The target is a nucleotidyltransferase domain-containing protein from Eubacteriales.

Target sequence: MIDIPSIYQERLLAVYEHFKALDLGEYEVYLFGSYAKREIKSTSDIDLLILLERPLTPKEAKMLRMDLREDYEEKIHYTYEVDVKIYNKARFYELASKLSFESEITKYMLPLKEAVCGE

Starting nanobody, numbered sequentially along its chain: QVQLQESGGGLVQPGGSLRLSCAASGRLDGIIDMSWFRQAPGKEREFVATAYLSTGATFYADSVQGRFTVSRDNAKNTVYLQMNSLKPEDTAVYYCAIKRRAGPFFSKRYWGQGTQVTVSS

Computed backbone of the complex, before any changes:
Amino acid sequence: MIDIPSIYQERLLAVYEHFKALDLGEYEVYLFGSYAKREIKSTSDIDLLILLERPLTPKEAKMLRMDLREDYEEKIHYTYEVDVKIYNKARFYELASKLSFESEITKYMLPLKEAVCGE
Amino acid sequence: QVQLQESGGGLVQPGGSLRLSCAASGRLDGIIDMSWFRQAPGKEREFVATAYLSTGATFYADSVQGRFTVSRDNAKNTVYLQMNSLKPEDTAVYYCAIKRRAGPFFSKRYWGQGTQVTVSS
């Protein structure tokens, strides 16, 4: 578990167990934002990046974000939000090769499994 | 396309136990999870418990953690909810639900008709 206050560790574990159980095919999930930077406030969102191996259209990405958000909200807590960014993996790293939002989060983002469990 | 039939509801005293069953039939490929929700009169429907098929992981609402156990029989596409140490606050209609992958990027949830659980002395 990353070194953060225990109440936020519990939130992160709940999110990890939820996403671990999903069947999305080949994908990677990263933590970014205030949790990954250890700059957490009680109102901080959990920011997640999902990288899928297959190409996505914008419509497909929107559908998946809506599906994941609705499922999380029905089952996990609503006292904080989980913000999910979804990309095709190759496209994400193409964008990250330039000075960009993607290049910035790549500098500090953590695999969600590593953040919760360690390697 | 998916049909769910709950059973096992009834009247029970505080501190008692009940076991709910939910049998699924129809189009059952691509099931992601099997879940229980409940709705008390005048309240919104709320999450109770889920079992994920791929990992076997289970999740519980805080209000039932330690008292309720969700389990499934993979061979029969049946999910169970063992409810122990029942309280009047657990009185509700209990709904079974299945989430099924309906395309590469979306899923669909199917609901049973519900079974009444009443906890009263």

All structures and outcomes here are computed predictions of the binding interface, not measurements.

The first step, Y52W in the binder's CDR2, is expected to hurt. Y52 hydrogen-bonds to the target's K75, whereas the tryptophan variant cannot be placed reliably on the target. The larger ring, which lacks tyrosine's hydroxyl, may fit this site poorly. The starting sequence remains the working design.

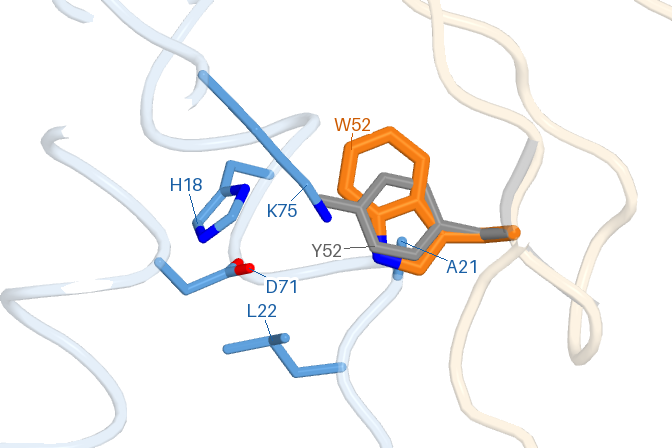
Y52W laid onto the earlier pose near target H18, D71 and K75, with the old side chain gray, the new one orange and target residues blue. These views use one predicted model apiece and draw its polar contacts as dashes; the description keeps to bonds found in a majority of the models.

K99Y, in CDR3, scores about level with the working design. The lysine's salt bridge to target D71 gives way to a ring that lies against target H18 and D71 and hydrogen-bonds to the side chain and backbone of target D67. Binder F59 meanwhile loses touch with target I76. Gains and losses appear to cancel, and the lysine stays.

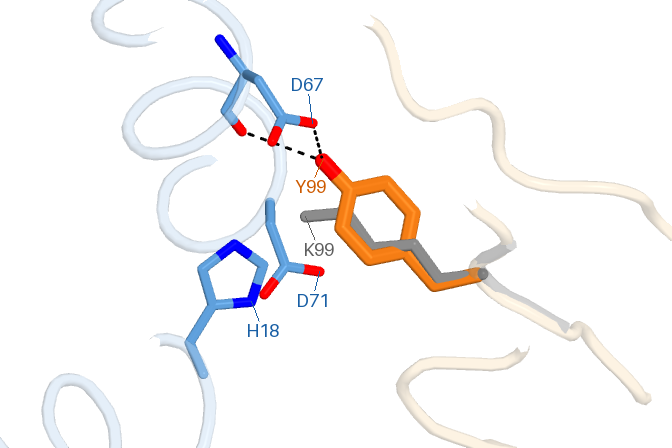
K99Y beside target H18, D67 and D71, with the old binder laid onto the new pose.

D33W+F59Y ranks far lower. In CDR1, D33 forms a salt bridge with target K75, although it also sits near the like charge of target D71. In CDR2, F59 rests on target I76. The variant has no dependable pose, and the blame cannot be divided between removing the charge and adding a hydroxyl beside a nonpolar partner.

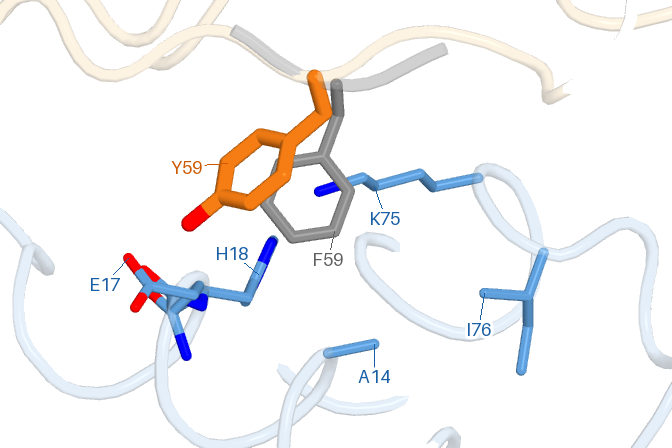
F59Y near target A14, K75 and I76.

Y52N+F59H comes out far behind in the prediction. Both CDR2 rings, one bonded to target K75 and the other touching target I76, become smaller, more polar groups, and the model no longer settles on a binding mode. Lost reach and nonpolar surface are plausible causes, though neither edit is isolated.

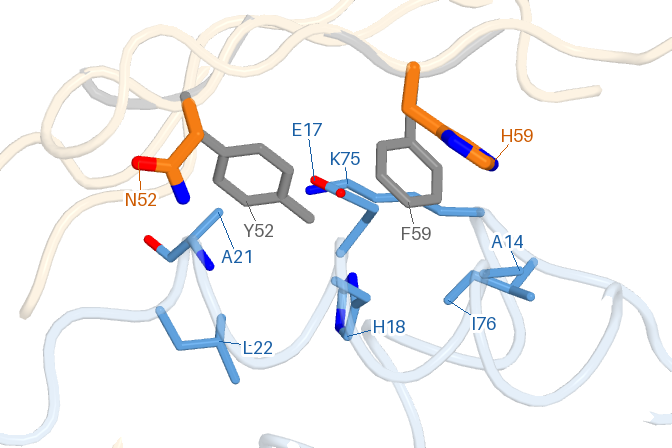
Y52N+F59H laid onto the earlier pose near target E17, H18, K75 and I76.

A57V, also in CDR2, scores far above the working design. Alanine only grazes target E17, while valine nestles against both L13 and E17 on that target helix. Its extra methyl groups probably fill a gap, covering the leucine and the nonpolar stem of the glutamate. A57V joins the working design.

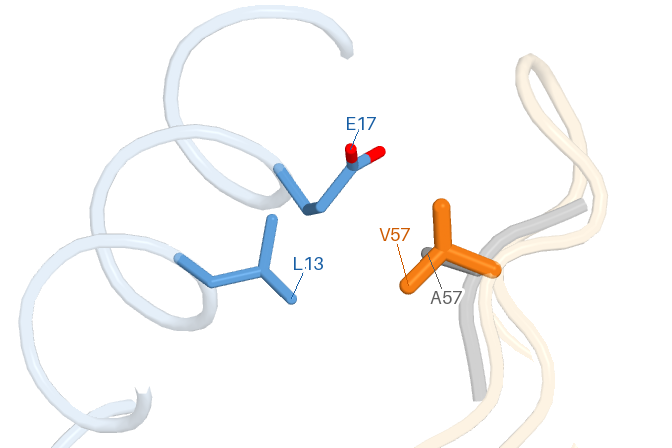
A57V against target L13 and E17, with the old binder laid onto the new pose.

R109F, in CDR3, is expected to hurt badly. The arginine makes a salt bridge with target E74, despite the nearby positive charge of target K75. With phenylalanine, the placement of the binder becomes uncertain. A neutral ring cannot pair with the acid, which suggests that the attraction matters more than the repulsion.

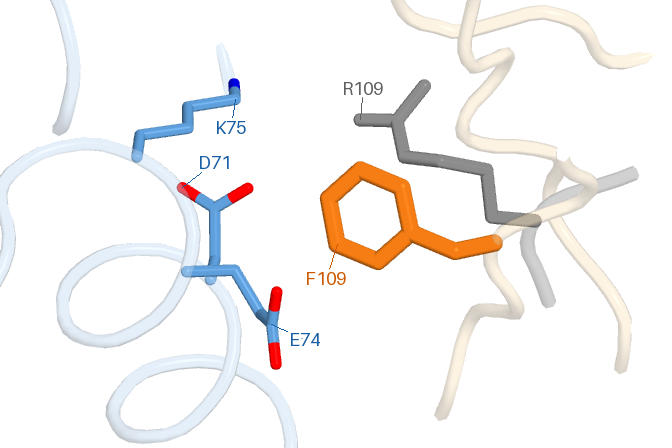
R109F near target D71, E74 and K75.

L28T leaves the ranking essentially unchanged. Neither leucine nor threonine at this CDR1 position makes lasting contact with the target, so the difference in size and polarity has little to act on. The working design keeps L28.

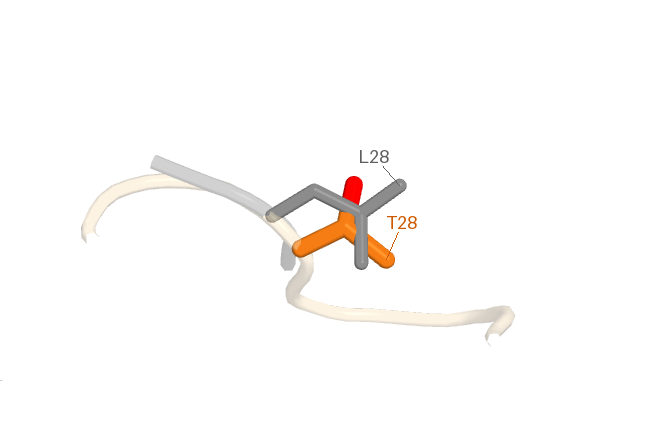
L28T, with no target residue close enough to be drawn.

K99R ranks far lower. In the current model, the lysine bridges target D71 and E74, close to target K75, while arginine pairs with target D67 and D71 instead. Binder F59 and R109 gain contacts, but I32 leaves target H18, and D33 and Y52 both lose target K75. Since tyrosine was tolerated earlier, bulk alone is an unlikely explanation. Arginine's different charge pairing may unsettle its neighbors.

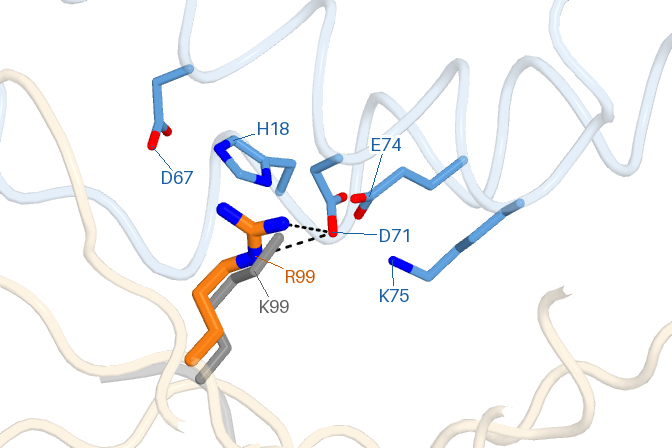
K99R among target H18, D67, D71, E74 and K75.

F105N, in CDR3, scores far below the working design. The phenylalanine occupies a patch formed by target L24, R54, L56, E60 and L64. Asparagine keeps only the L64 contact and hydrogen-bonds to the backbone of E60. Binder P104 gains a backbone hydrogen bond to target D23, but these polar additions seem a poor exchange for a ring that covers the leucines.

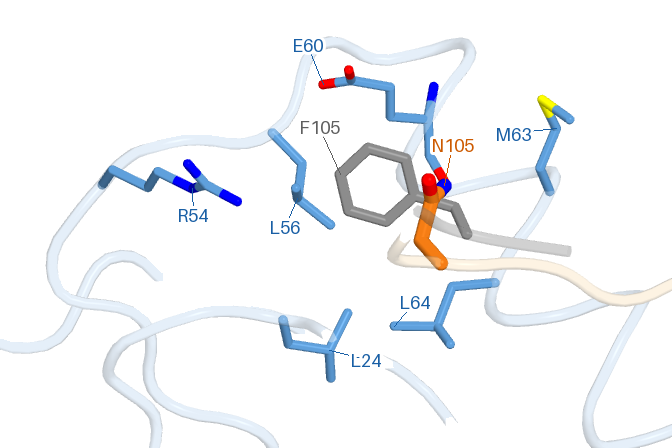
F105N near target L24, R54, L56, E60 and L64.

P104N+F105Y comes out behind in the prediction. Binder residue 104 only brushes the target loop around D23 and L24, before and after. The tyrosine holds on to target L24, L56 and E60 but not R54 or L64. Contacts also shift farther away, with binder I32 losing target H18 and binder F59 trading target E10 and K75 for L13 and A14. Thinner coverage of the leucine patch may contribute, but the edits cannot be judged separately.

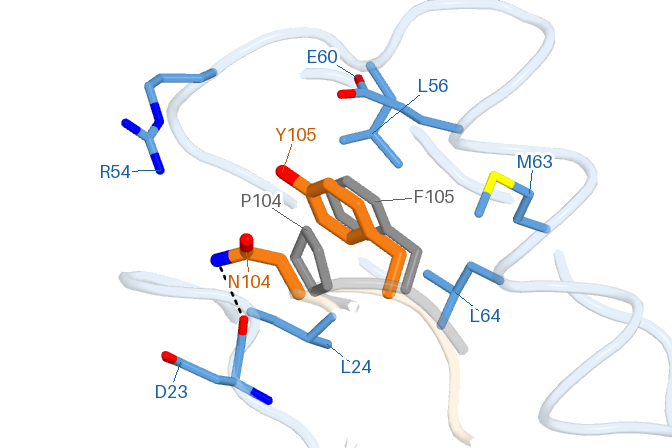
P104N+F105Y near target D23, L24, R54, L56 and L64.

P104N+F106S is expected to help. Residue 104 again only skims the target, and the ring of F106, which lay against target M63 and D67, becomes a serine that hardly reaches them. Binder R109 gains a salt bridge to target D71, while binder Y52 loses contact with target K75. The local contacts do not explain the gain, although CDR3 may settle more favorably without the proline and the ring. Both edits enter the working design, with the credit unassigned.

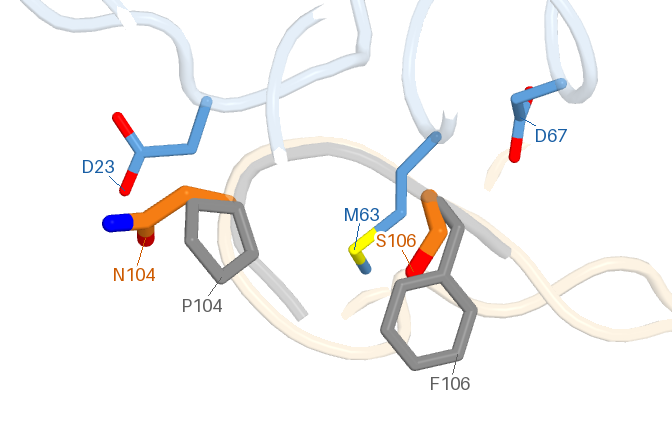
P104N+F106S near target D23, M63 and D67.

T55S, in CDR2, ranks higher. Threonine both hydrogen-bonds to target E17 and presses against it, and serine keeps only the hydrogen bond. The hydroxyl therefore seems to be the useful part, and dropping the methyl group may ease the fit. The working design takes S55.

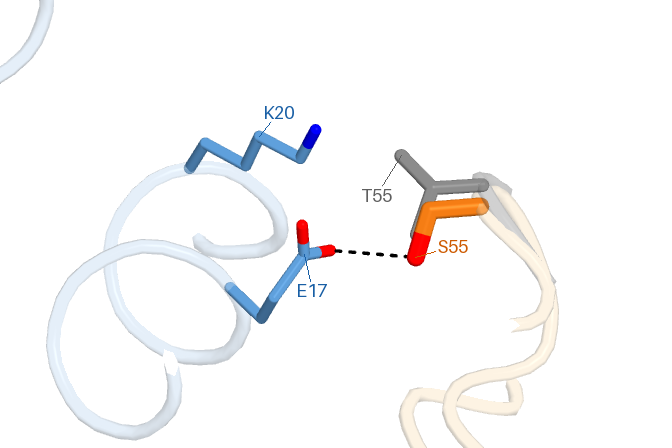
T55S beside target E17 and K20.

F105Y, now on its own, makes no real difference to the score. Tyrosine keeps the phenylalanine's contacts with target L24, L56, E60 and L64 and adds a hydrogen bond to target R54. The ring appears to do the work, with the new bond perhaps only repaying the cost of taking a hydroxyl out of water. F105 stays.

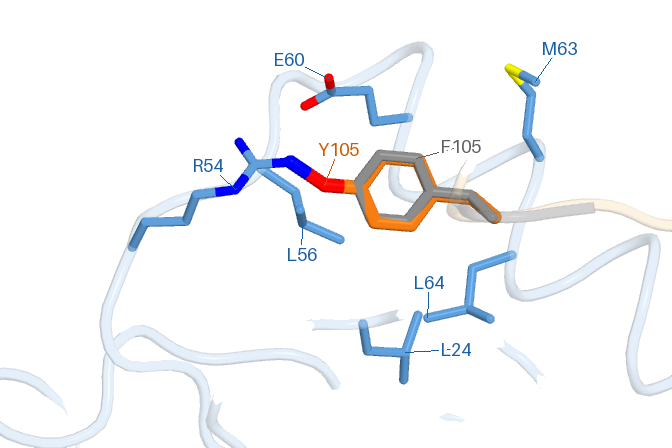
F105Y among target L24, R54, L56, E60 and L64.

S55H+F59V is expected to hurt severely. The pair replaces the small hydroxyl bonded to target E17 with a ring, and shortens the side chain that spans target E10, K75 and I76. No trustworthy pose emerges. Crowding at 55, a gap at 59 or both could be responsible.

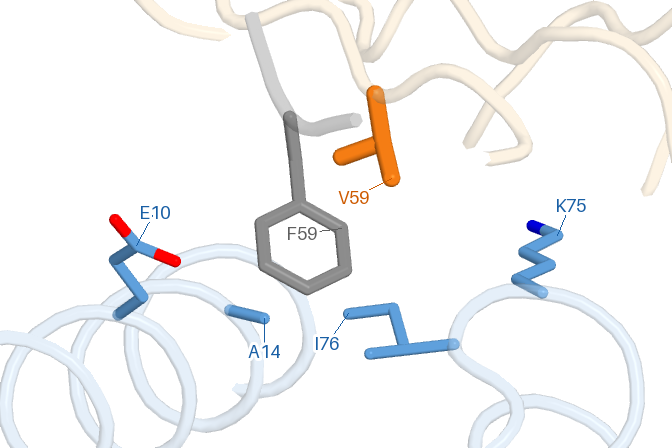
F59V near target E10, A14, K75 and I76.

F105Y+K108E comes out even in the prediction. The tyrosine again covers target L24, L56, E60 and L64, while CDR3 residue 108 makes no persistent target contact with either charge. As F105Y alone is also neutral, the charge reversal seems to matter little. Neither edit is kept.

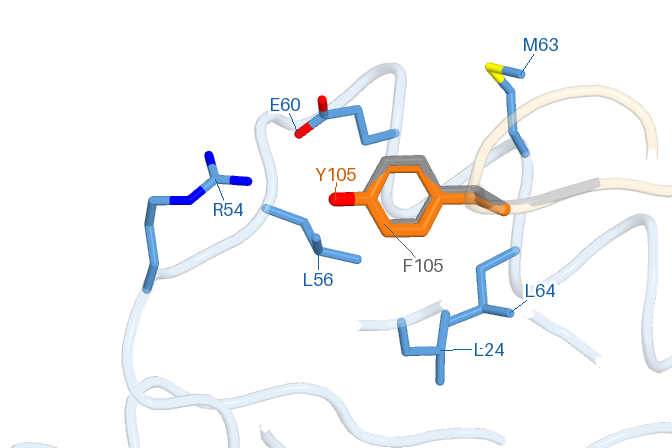
F105Y near target L24, L56, E60 and L64.

R109K scores below the working design. Arginine now forms salt bridges with target D71 and E74 and also leans on E74, whereas lysine retains just the bridge to E74. Positive charge alone is apparently not enough, and the broad guanidinium group seems better able to span the acids.

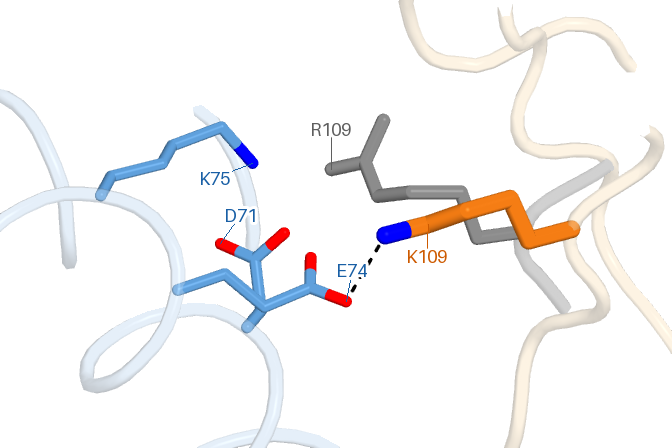
R109K beside target D71, E74 and K75.

Y52H ranks far lower. At this stage the tyrosine hydrogen-bonds to the backbone of target A14 and lies along target E17, and the histidine variant has no well-defined position on the target. Together with the tryptophan result, this suggests that the site depends on tyrosine's particular length and hydroxyl, which another aromatic ring does not reproduce.

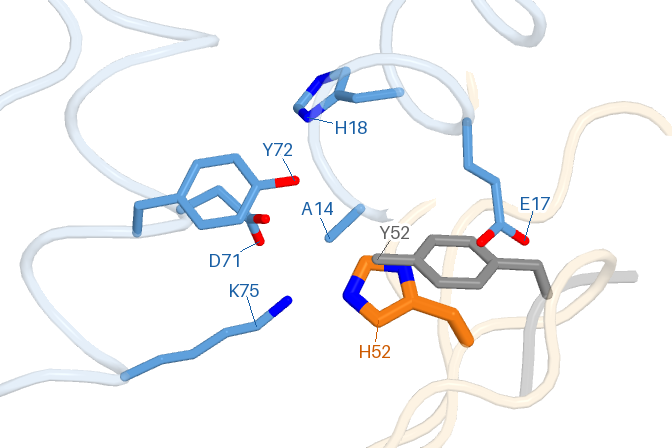
Y52H near target A14, E17, H18 and K75.

The best design overall carries T55S+A57V+P104N+F106S. It ranks far above the start, and its interface is predicted with confidence.

Final sequence: QVQLQESGGGLVQPGGSLRLSCAASGRLDGIIDMSWFRQAPGKEREFVATAYLSSGVTFYADSVQGRFTVSRDNAKNTVYLQMNSLKPEDTAVYYCAIKRRAGNFSSKRYWGQGTQVTVSS

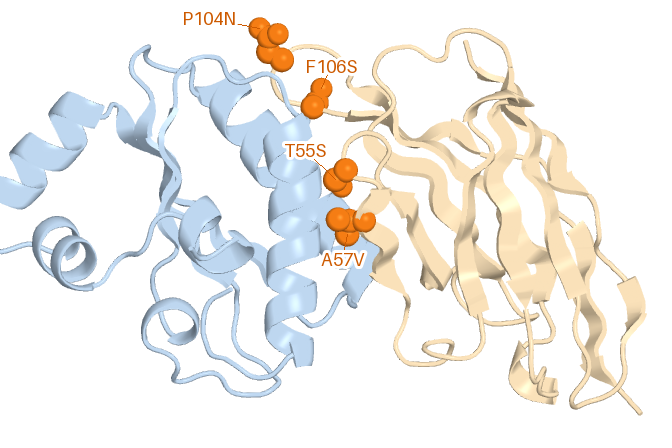
The final complex, with the target pale blue, the binder pale orange and side chains that differ from the start as orange spheres.

Along the target helix bearing L13, A14 and E17, the predictions favor closely fitted CDR2 side chains: valine at binder position 57, a small hydroxyl at 55 and tyrosine at 52. Phenylalanine at 59 reaches across to target K75 and I76. Every variant that changes it ranks far lower, though always with a second edit present.

At target D71 and E74, the predictions favor arginine at binder position 109 and lysine at 99, where tyrosine is tolerated. The target's leucine patch of L24, L56 and L64 calls for an aromatic ring at 105, either phenylalanine or tyrosine, flanked in the best design by N104 and S106. The modelled interface also relies on binder D33 pairing with target K75 and binder S107 hydrogen-bonding to target D67, although neither is tested alone.

The predictions argue against tryptophan or histidine at 52, a small polar residue at 105, a neutral ring at 109, and treating lysine and arginine as interchangeable at 99 or 109. Edits at positions that stay clear of the target, such as 28 and 108, offer no predicted gain.